Biochemist: The target is an ABM domain-containing protein from Pseudomonas: MLKLAINTIELQAQMDDDLHMEILSLLNRIKRISPHCVKYNLTPNTSSDGWIIKFTWLDTASMRNHFSSESLQALLTLLVSRCSKLYFEETFSTLE

The starting binder is a nanobody, numbered sequentially: QVQLVESGGGSVQAGGSLRLSCAASGSTSSIKAMAWFRQAPGKGREGVAVISSSTDYADAVKGRFTISQDNAKNTLYLQMNSLKPEDTAMYYCAALNFSFFFGWLILEKTARYWGQGTQVTVSS

Folding the sequences together gives this model.
Amino acid sequence: MLKLAINTIELQAQMDDDLHMEILSLLNRIKRISPHCVKYNLTPNTSSDGWIIKFTWLDTASMRNHFSSESLQALLTLLVSRCSKLYFEETFSTLE
Amino acid sequence: QVQLVESGGGSVQAGGSLRLSCAASGSTSSIKAMAWFRQAPGKGREGVAVISSSTDYADAVKGRFTISQDNAKNTLYLQMNSLKPEDTAMYYCAALNFSFFFGWLILEKTARYWGQGTQVTVSS
């Protein structure tokens, strides 16, 4: 049974078109350049300004390597400057 | 939900030592890193030490303070030696659901849980 590594970012921000595009640009860059990144999602959360970013990784090592990356630092720098709440989590999902 | 409760603060003369504790309870399996912050009267809150797979310290406390953790009891410690009046502050325990470190500001802004704080007073 393989377990995929998952990191999530829960945020609250007034999401105008410019911010949404900036976030998507950084998420796409992370997906493109990061080894073994399977996918990402940016979805609305339960509140009107709430959003969830989710990255899925083939293994924990690839996710951990991402945690030292300049691309994550760029994303976090943007989010810290624009968001009123910012929470991060690591977890796992089981295939099948 | 995680609850963090600090203890071990008090008054001590310069050159003395104190050991702070932070007990974590509740849904603690989500915690990936823990940290100590401090806030002196009239000043901003600043990072002191962080522990995850490795440790890091603010320059002002390197060599004097040691962060450690008892994983079996979900307890975080801060051993403070060679205390100075400049160390006088309210000390806060923080818990994070991530294990990265990109500096103290990002760490502070991403911390999920905070304790109520414990006062440390160092007299000259």

All structures and binding outcomes here are computed, not measured.

First, K109I: good idea or bad idea for binding?

Structural biologist: Bad idea; predicted binding drops. The binder's Lys109, in CDR3, rests against target Val80, whereas isoleucine only grazes Val80 and Leu86, perhaps for lack of reach. Lysine stays.

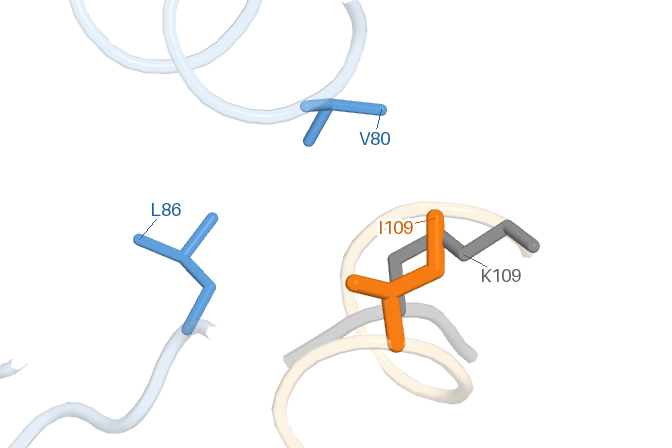
K109I near target Val80 and Leu86, with the old side chain gray, the new one orange and target residues blue. Dashes in these pictures mark polar contacts in a single prediction; a bond that most other predictions lack is treated as absent in the text.

Biochemist: With F98G, does the binder become less sticky?

Structural biologist: No, it is predicted to become far stickier, and this becomes the working design. Phe98 lies against target Phe88; glycine merely brushes Phe88 and Glu90, and binder Phe100 loses target Leu72. Lost contacts don't explain the gain, but glycine may relieve crowding or loop strain.

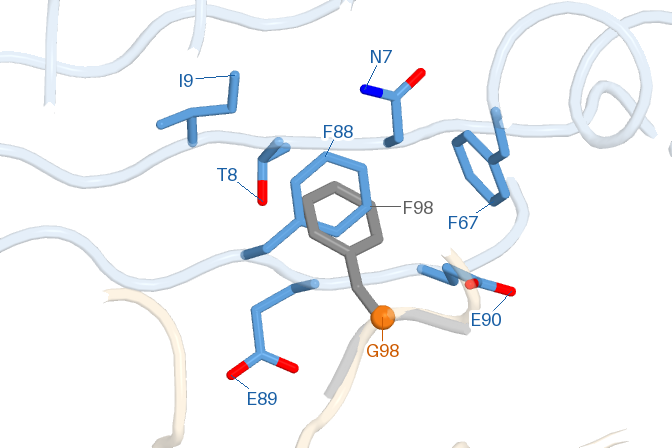
F98G near target Phe88, Glu89 and Glu90.

Biochemist: Would you expect S99N+F100W to destabilise the complex?

Structural biologist: Yes, it is likely much destabilised, so neither edit stays. Asparagine loses Ser99's hydrogen bonds to target Arg64 and Glu90. Tryptophan keeps Phe100's contacts with target Phe67, Leu76 and Phe88. Either lost bonds or added bulk could be responsible.

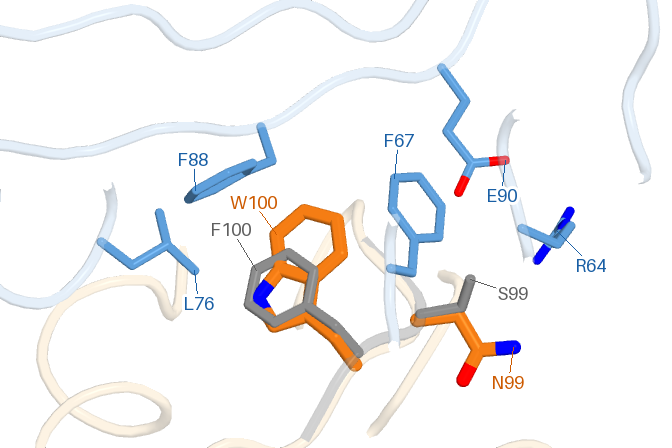
S99N+F100W among target Arg64, Phe67, Leu76, Phe88 and Glu90.

Biochemist: Does binding rise after F100Q+I106D?

Structural biologist: No, predicted binding falls steeply, with no reliable placement on the target. Binder Phe100 and Ile106 both touch target Leu76, and polar replacements probably suit that greasy surface poorly. Both edits are dropped.

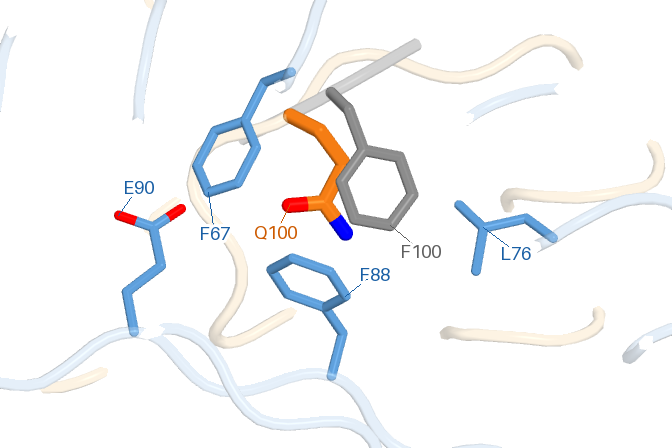
F100Q overlaid on the earlier design's pose, near target Phe67, Leu76 and Phe88.

Biochemist: Is G98F+F102P a good idea or a bad one?

Structural biologist: Bad; modelled binding drops sharply, so neither is kept. The restored Phe98 meets target Phe88 and Glu90. However, Phe102 covers target Ser68, Leu72, Gln73 and Leu76, while proline only skims the last two. Binder Phe100 also loses Leu76.

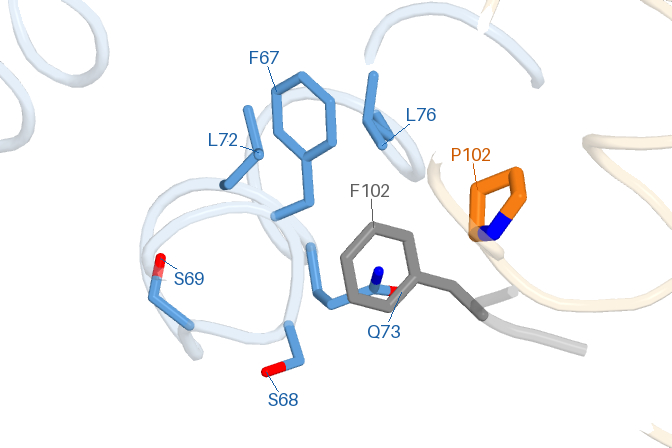
F102P near target Ser68, Leu72, Gln73 and Leu76.

Biochemist: Does G103N+K109R make the binder less sticky?

Structural biologist: No, it is predicted to be stickier, and both edits join the working design. Arg109 keeps lysine's contact with target Val80 and adds hydrogen bonds to the backbone of Val80 and Cys83. Asn103 brushes target Gln73, where glycine has no steady partner. Arginine's hydrogen-bond donors plausibly explain the gain, though neither edit is isolated.

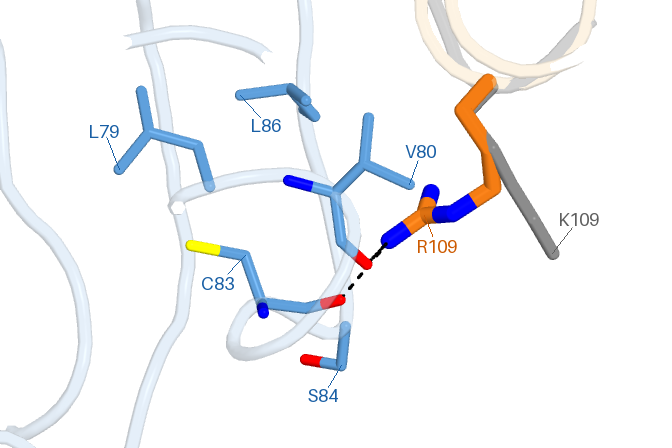
K109R near target Val80 and Cys83.

Biochemist: Would F100L+R112K destabilise the complex?

Structural biologist: Yes, likely severely, so the pair is dropped. Leu100 keeps target Phe67, Leu76 and Phe88; Lys112 keeps target Tyr87 and adds a salt bridge to Glu89. Binder Gly98 gains a backbone hydrogen bond to target Phe88, while binder Lys32 loses target Glu90. These contacts leave the large decline unexplained.

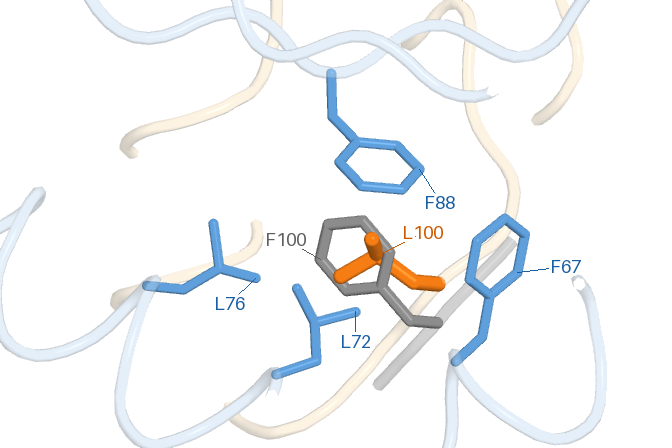
F100L near target Phe67, Leu76 and Phe88.

Biochemist: Tell me whether binding rises after G98N+F102Y.

Structural biologist: No, computed binding falls a long way, and neither stays. Asn98 presses on target Phe88, which glycine only grazes. Tyr102 trades packing against target Phe67 and Ser68 for hydrogen bonds to the backbone of Phe67 and Ser69. Binder Asn97 loses its backbone bond to target Glu90, suggesting a shifted loop.

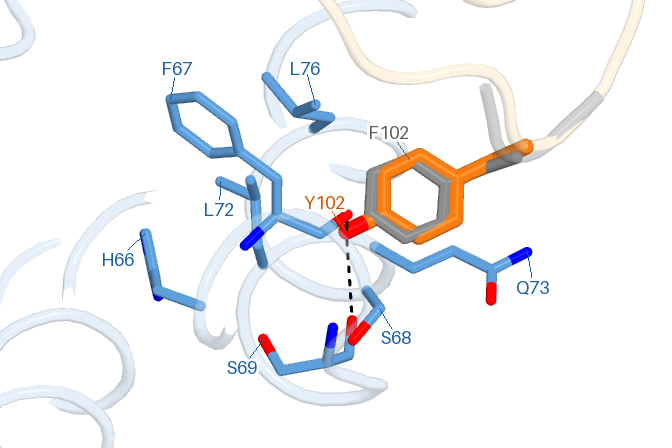
F102Y near target Phe67, Ser69, Leu72 and Gln73.

Biochemist: N97S+R109K: good or bad for binding?

Structural biologist: Bad; predicted affinity plunges, so both are discarded. Serine exchanges Asn97's hydrogen bonds with target Glu89 and Glu90 for one to Phe88's backbone. Lysine still touches target Val80 but lacks arginine's bonds to the backbone. Either loss could matter.

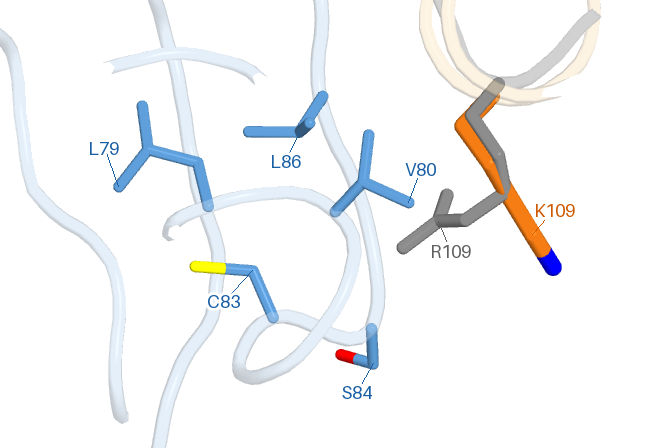
R109K near target Val80 and Cys83.

Biochemist: Is the F100Y variant less sticky?

Structural biologist: Yes, much less sticky in the prediction, so Phe100 stays. Tyrosine keeps target Phe67 and Phe88 but loses Leu76. Its only addition is a hydroxyl, which probably fits this hydrophobic patch poorly.

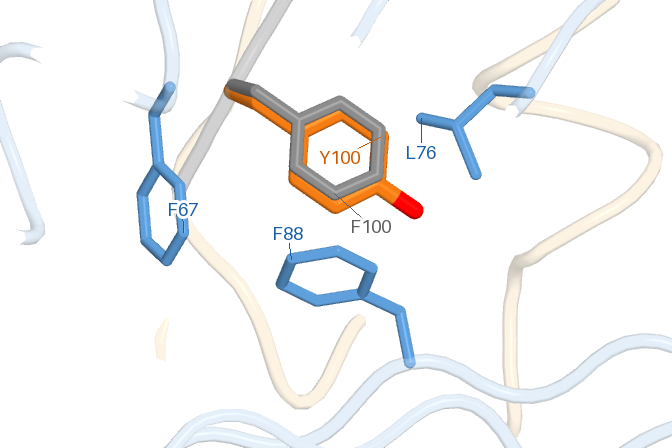
F100Y near target Phe67, Leu76 and Phe88.

Biochemist: Do you expect F100N+R109S to destabilise the complex?

Structural biologist: Yes, greatly, and no dependable bound arrangement is predicted. The edits remove the ring that meets target Phe67, Leu76 and Phe88, and the arginine that reaches Val80 and Cys83. Short polar side chains probably replace neither, and both are dropped.

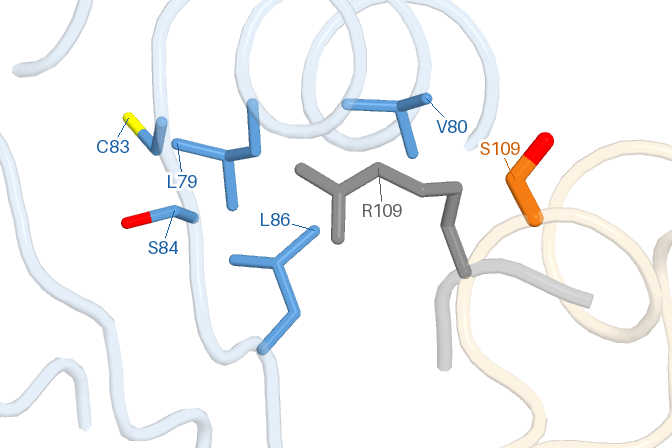
R109S near target Val80 and Cys83.

Biochemist: Does R112F raise binding?

Structural biologist: No, predicted binding falls sharply, and the binder's position becomes uncertain. Arg112, which stays, lies against target Tyr87. With target Glu89 nearby, a flexible positive side chain may fit better than a rigid, neutral ring.

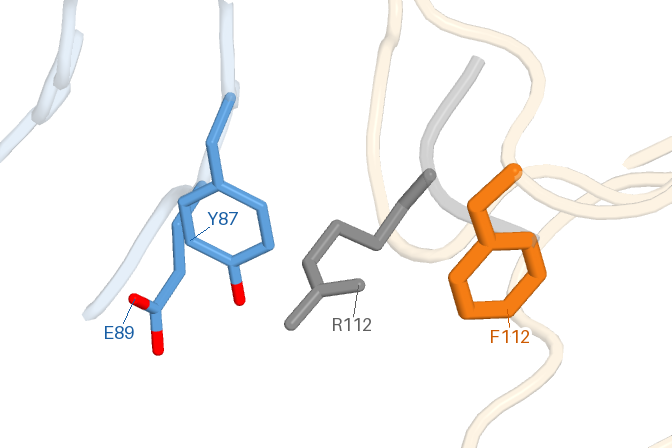
R112F near target Tyr87 and Glu89.

Biochemist: What about S99H+I106W, good idea or bad?

Structural biologist: Bad; expected binding drops heavily, so neither is kept. Like serine, His99 bonds to target Glu90, and it adds Arg64. Trp106 extends isoleucine's contact with target Leu76 to Ile9, Val80, Leu86 and Phe88. But binder Phe102 loses target Ser68 and Leu72, and binder Lys32 loses target Glu90. The extra bulk may displace useful neighbours.

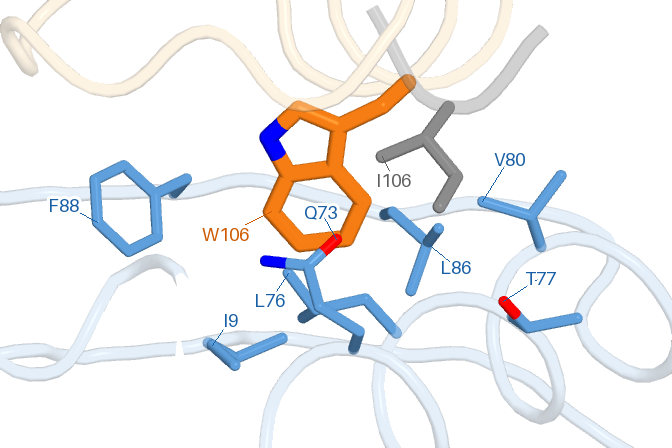
I106W among target Ile9, Leu76, Val80, Leu86 and Phe88.

Biochemist: With S99E+F102L, does the binder lose stickiness?

Structural biologist: Yes, a large loss is predicted, with no trustworthy bound structure, so both are dropped. Glutamate might repel target Glu90, Ser99's hydrogen-bond partner. Leucine may cover less of the target surface between Phe67 and Leu76 than Phe102 does.

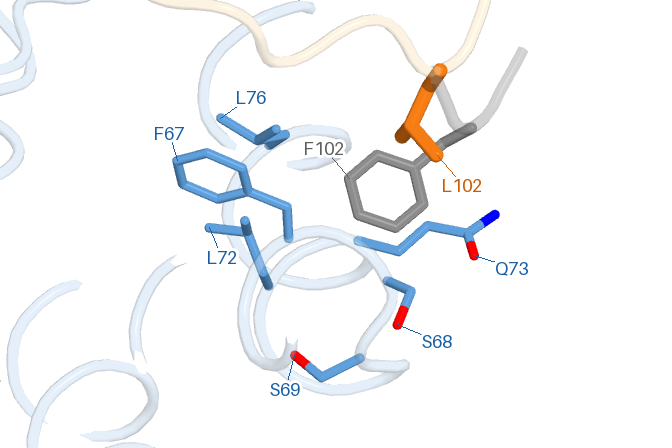
F102L near target Phe67, Leu72, Gln73 and Leu76.

Biochemist: Would you expect F100L+L107F to destabilise the complex?

Structural biologist: No, it is likely stabilised, and both edits enter the working design. Leu100 keeps target Phe67 and Phe88 but loses Leu76; binder position 107 has no steady target contact before or after. Binder Arg112 gains a salt bridge to target Glu10, and binder Thr110 reaches target Phe88. Binder Ser99 settles against target Arg64 but loses a hydrogen bond to Glu90. Since F100L fares badly alongside R112K, its partner edit seems to matter; Phe107 may reshape the loop.

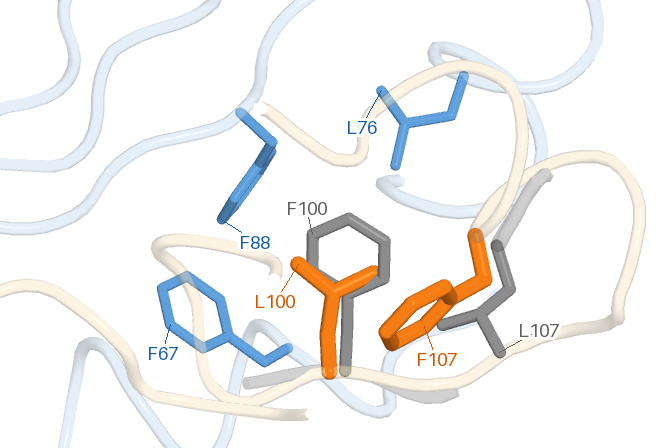
F100L+L107F with target Phe67, Leu76 and Phe88.

Biochemist: Does binding rise after L100I?

Structural biologist: No, predicted binding stays about flat, and leucine remains. Both side chains touch target Phe67 and Phe88, so the branching seems unimportant here. Binder Ser99 swaps packing against target Arg64 for hydrogen bonds to Arg64 and Glu90, without clear benefit.

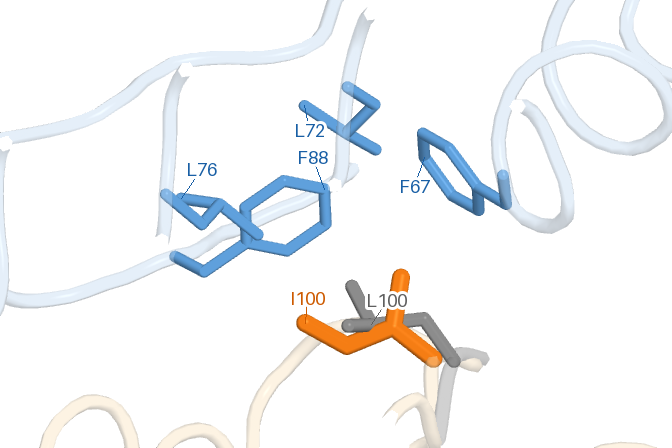
L100I near target Phe67 and Phe88.

Biochemist: Which design is best overall?

Structural biologist: The one carrying F98G+F100L+G103N+L107F+K109R. It has a confidently modelled interface and is predicted to bind far better than the start: QVQLVESGGGSVQAGGSLRLSCAASGSTSSIKAMAWFRQAPGKGREGVAVISSSTDYADAVKGRFTISQDNAKNTLYLQMNSLKPEDTAMYYCAALNGSLFFNWLIFERTARYWGQGTQVTVSS

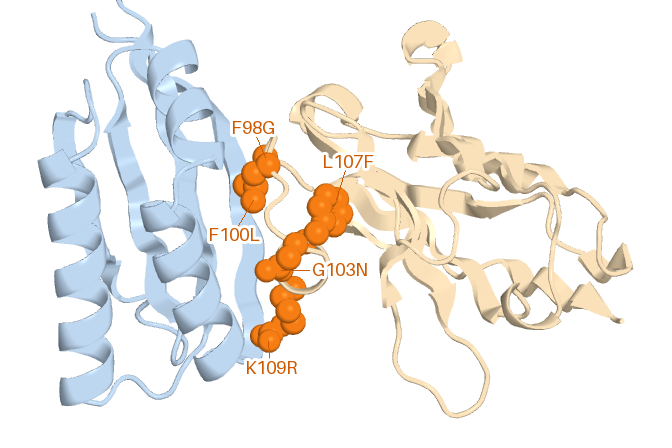
The final complex, target pale blue and binder pale orange, with changed side chains as orange spheres.

Biochemist: What does this target want from a binder?

Structural biologist: The predictions favor a CDR3 with hydrophobic side chains against the target's helices and neighbouring strand. That means leucine or isoleucine at 100 against target Phe67 and Phe88, in a loop carrying Phe107; phenylalanine at 102 across target Leu72, Gln73 and Leu76; and isoleucine at 106 on Leu76. Glycine at 98 gives the only gain traced to a single edit.

Around that core, they favor polar anchors: binder Asn97 and Ser99 bonding to target Glu90, binder Arg109 reaching the target backbone at Val80 and Cys83, and binder Arg112 pairing with target Glu10 and Glu89.

They disfavor phenylalanine at 98 or 112 and tyrosine at 100. Paired edits also argue, less firmly, against other polar residues at 100, replacing Ser99 or Phe102, and charge or bulk at 106. Extra contacts alone do not ensure better predicted binding.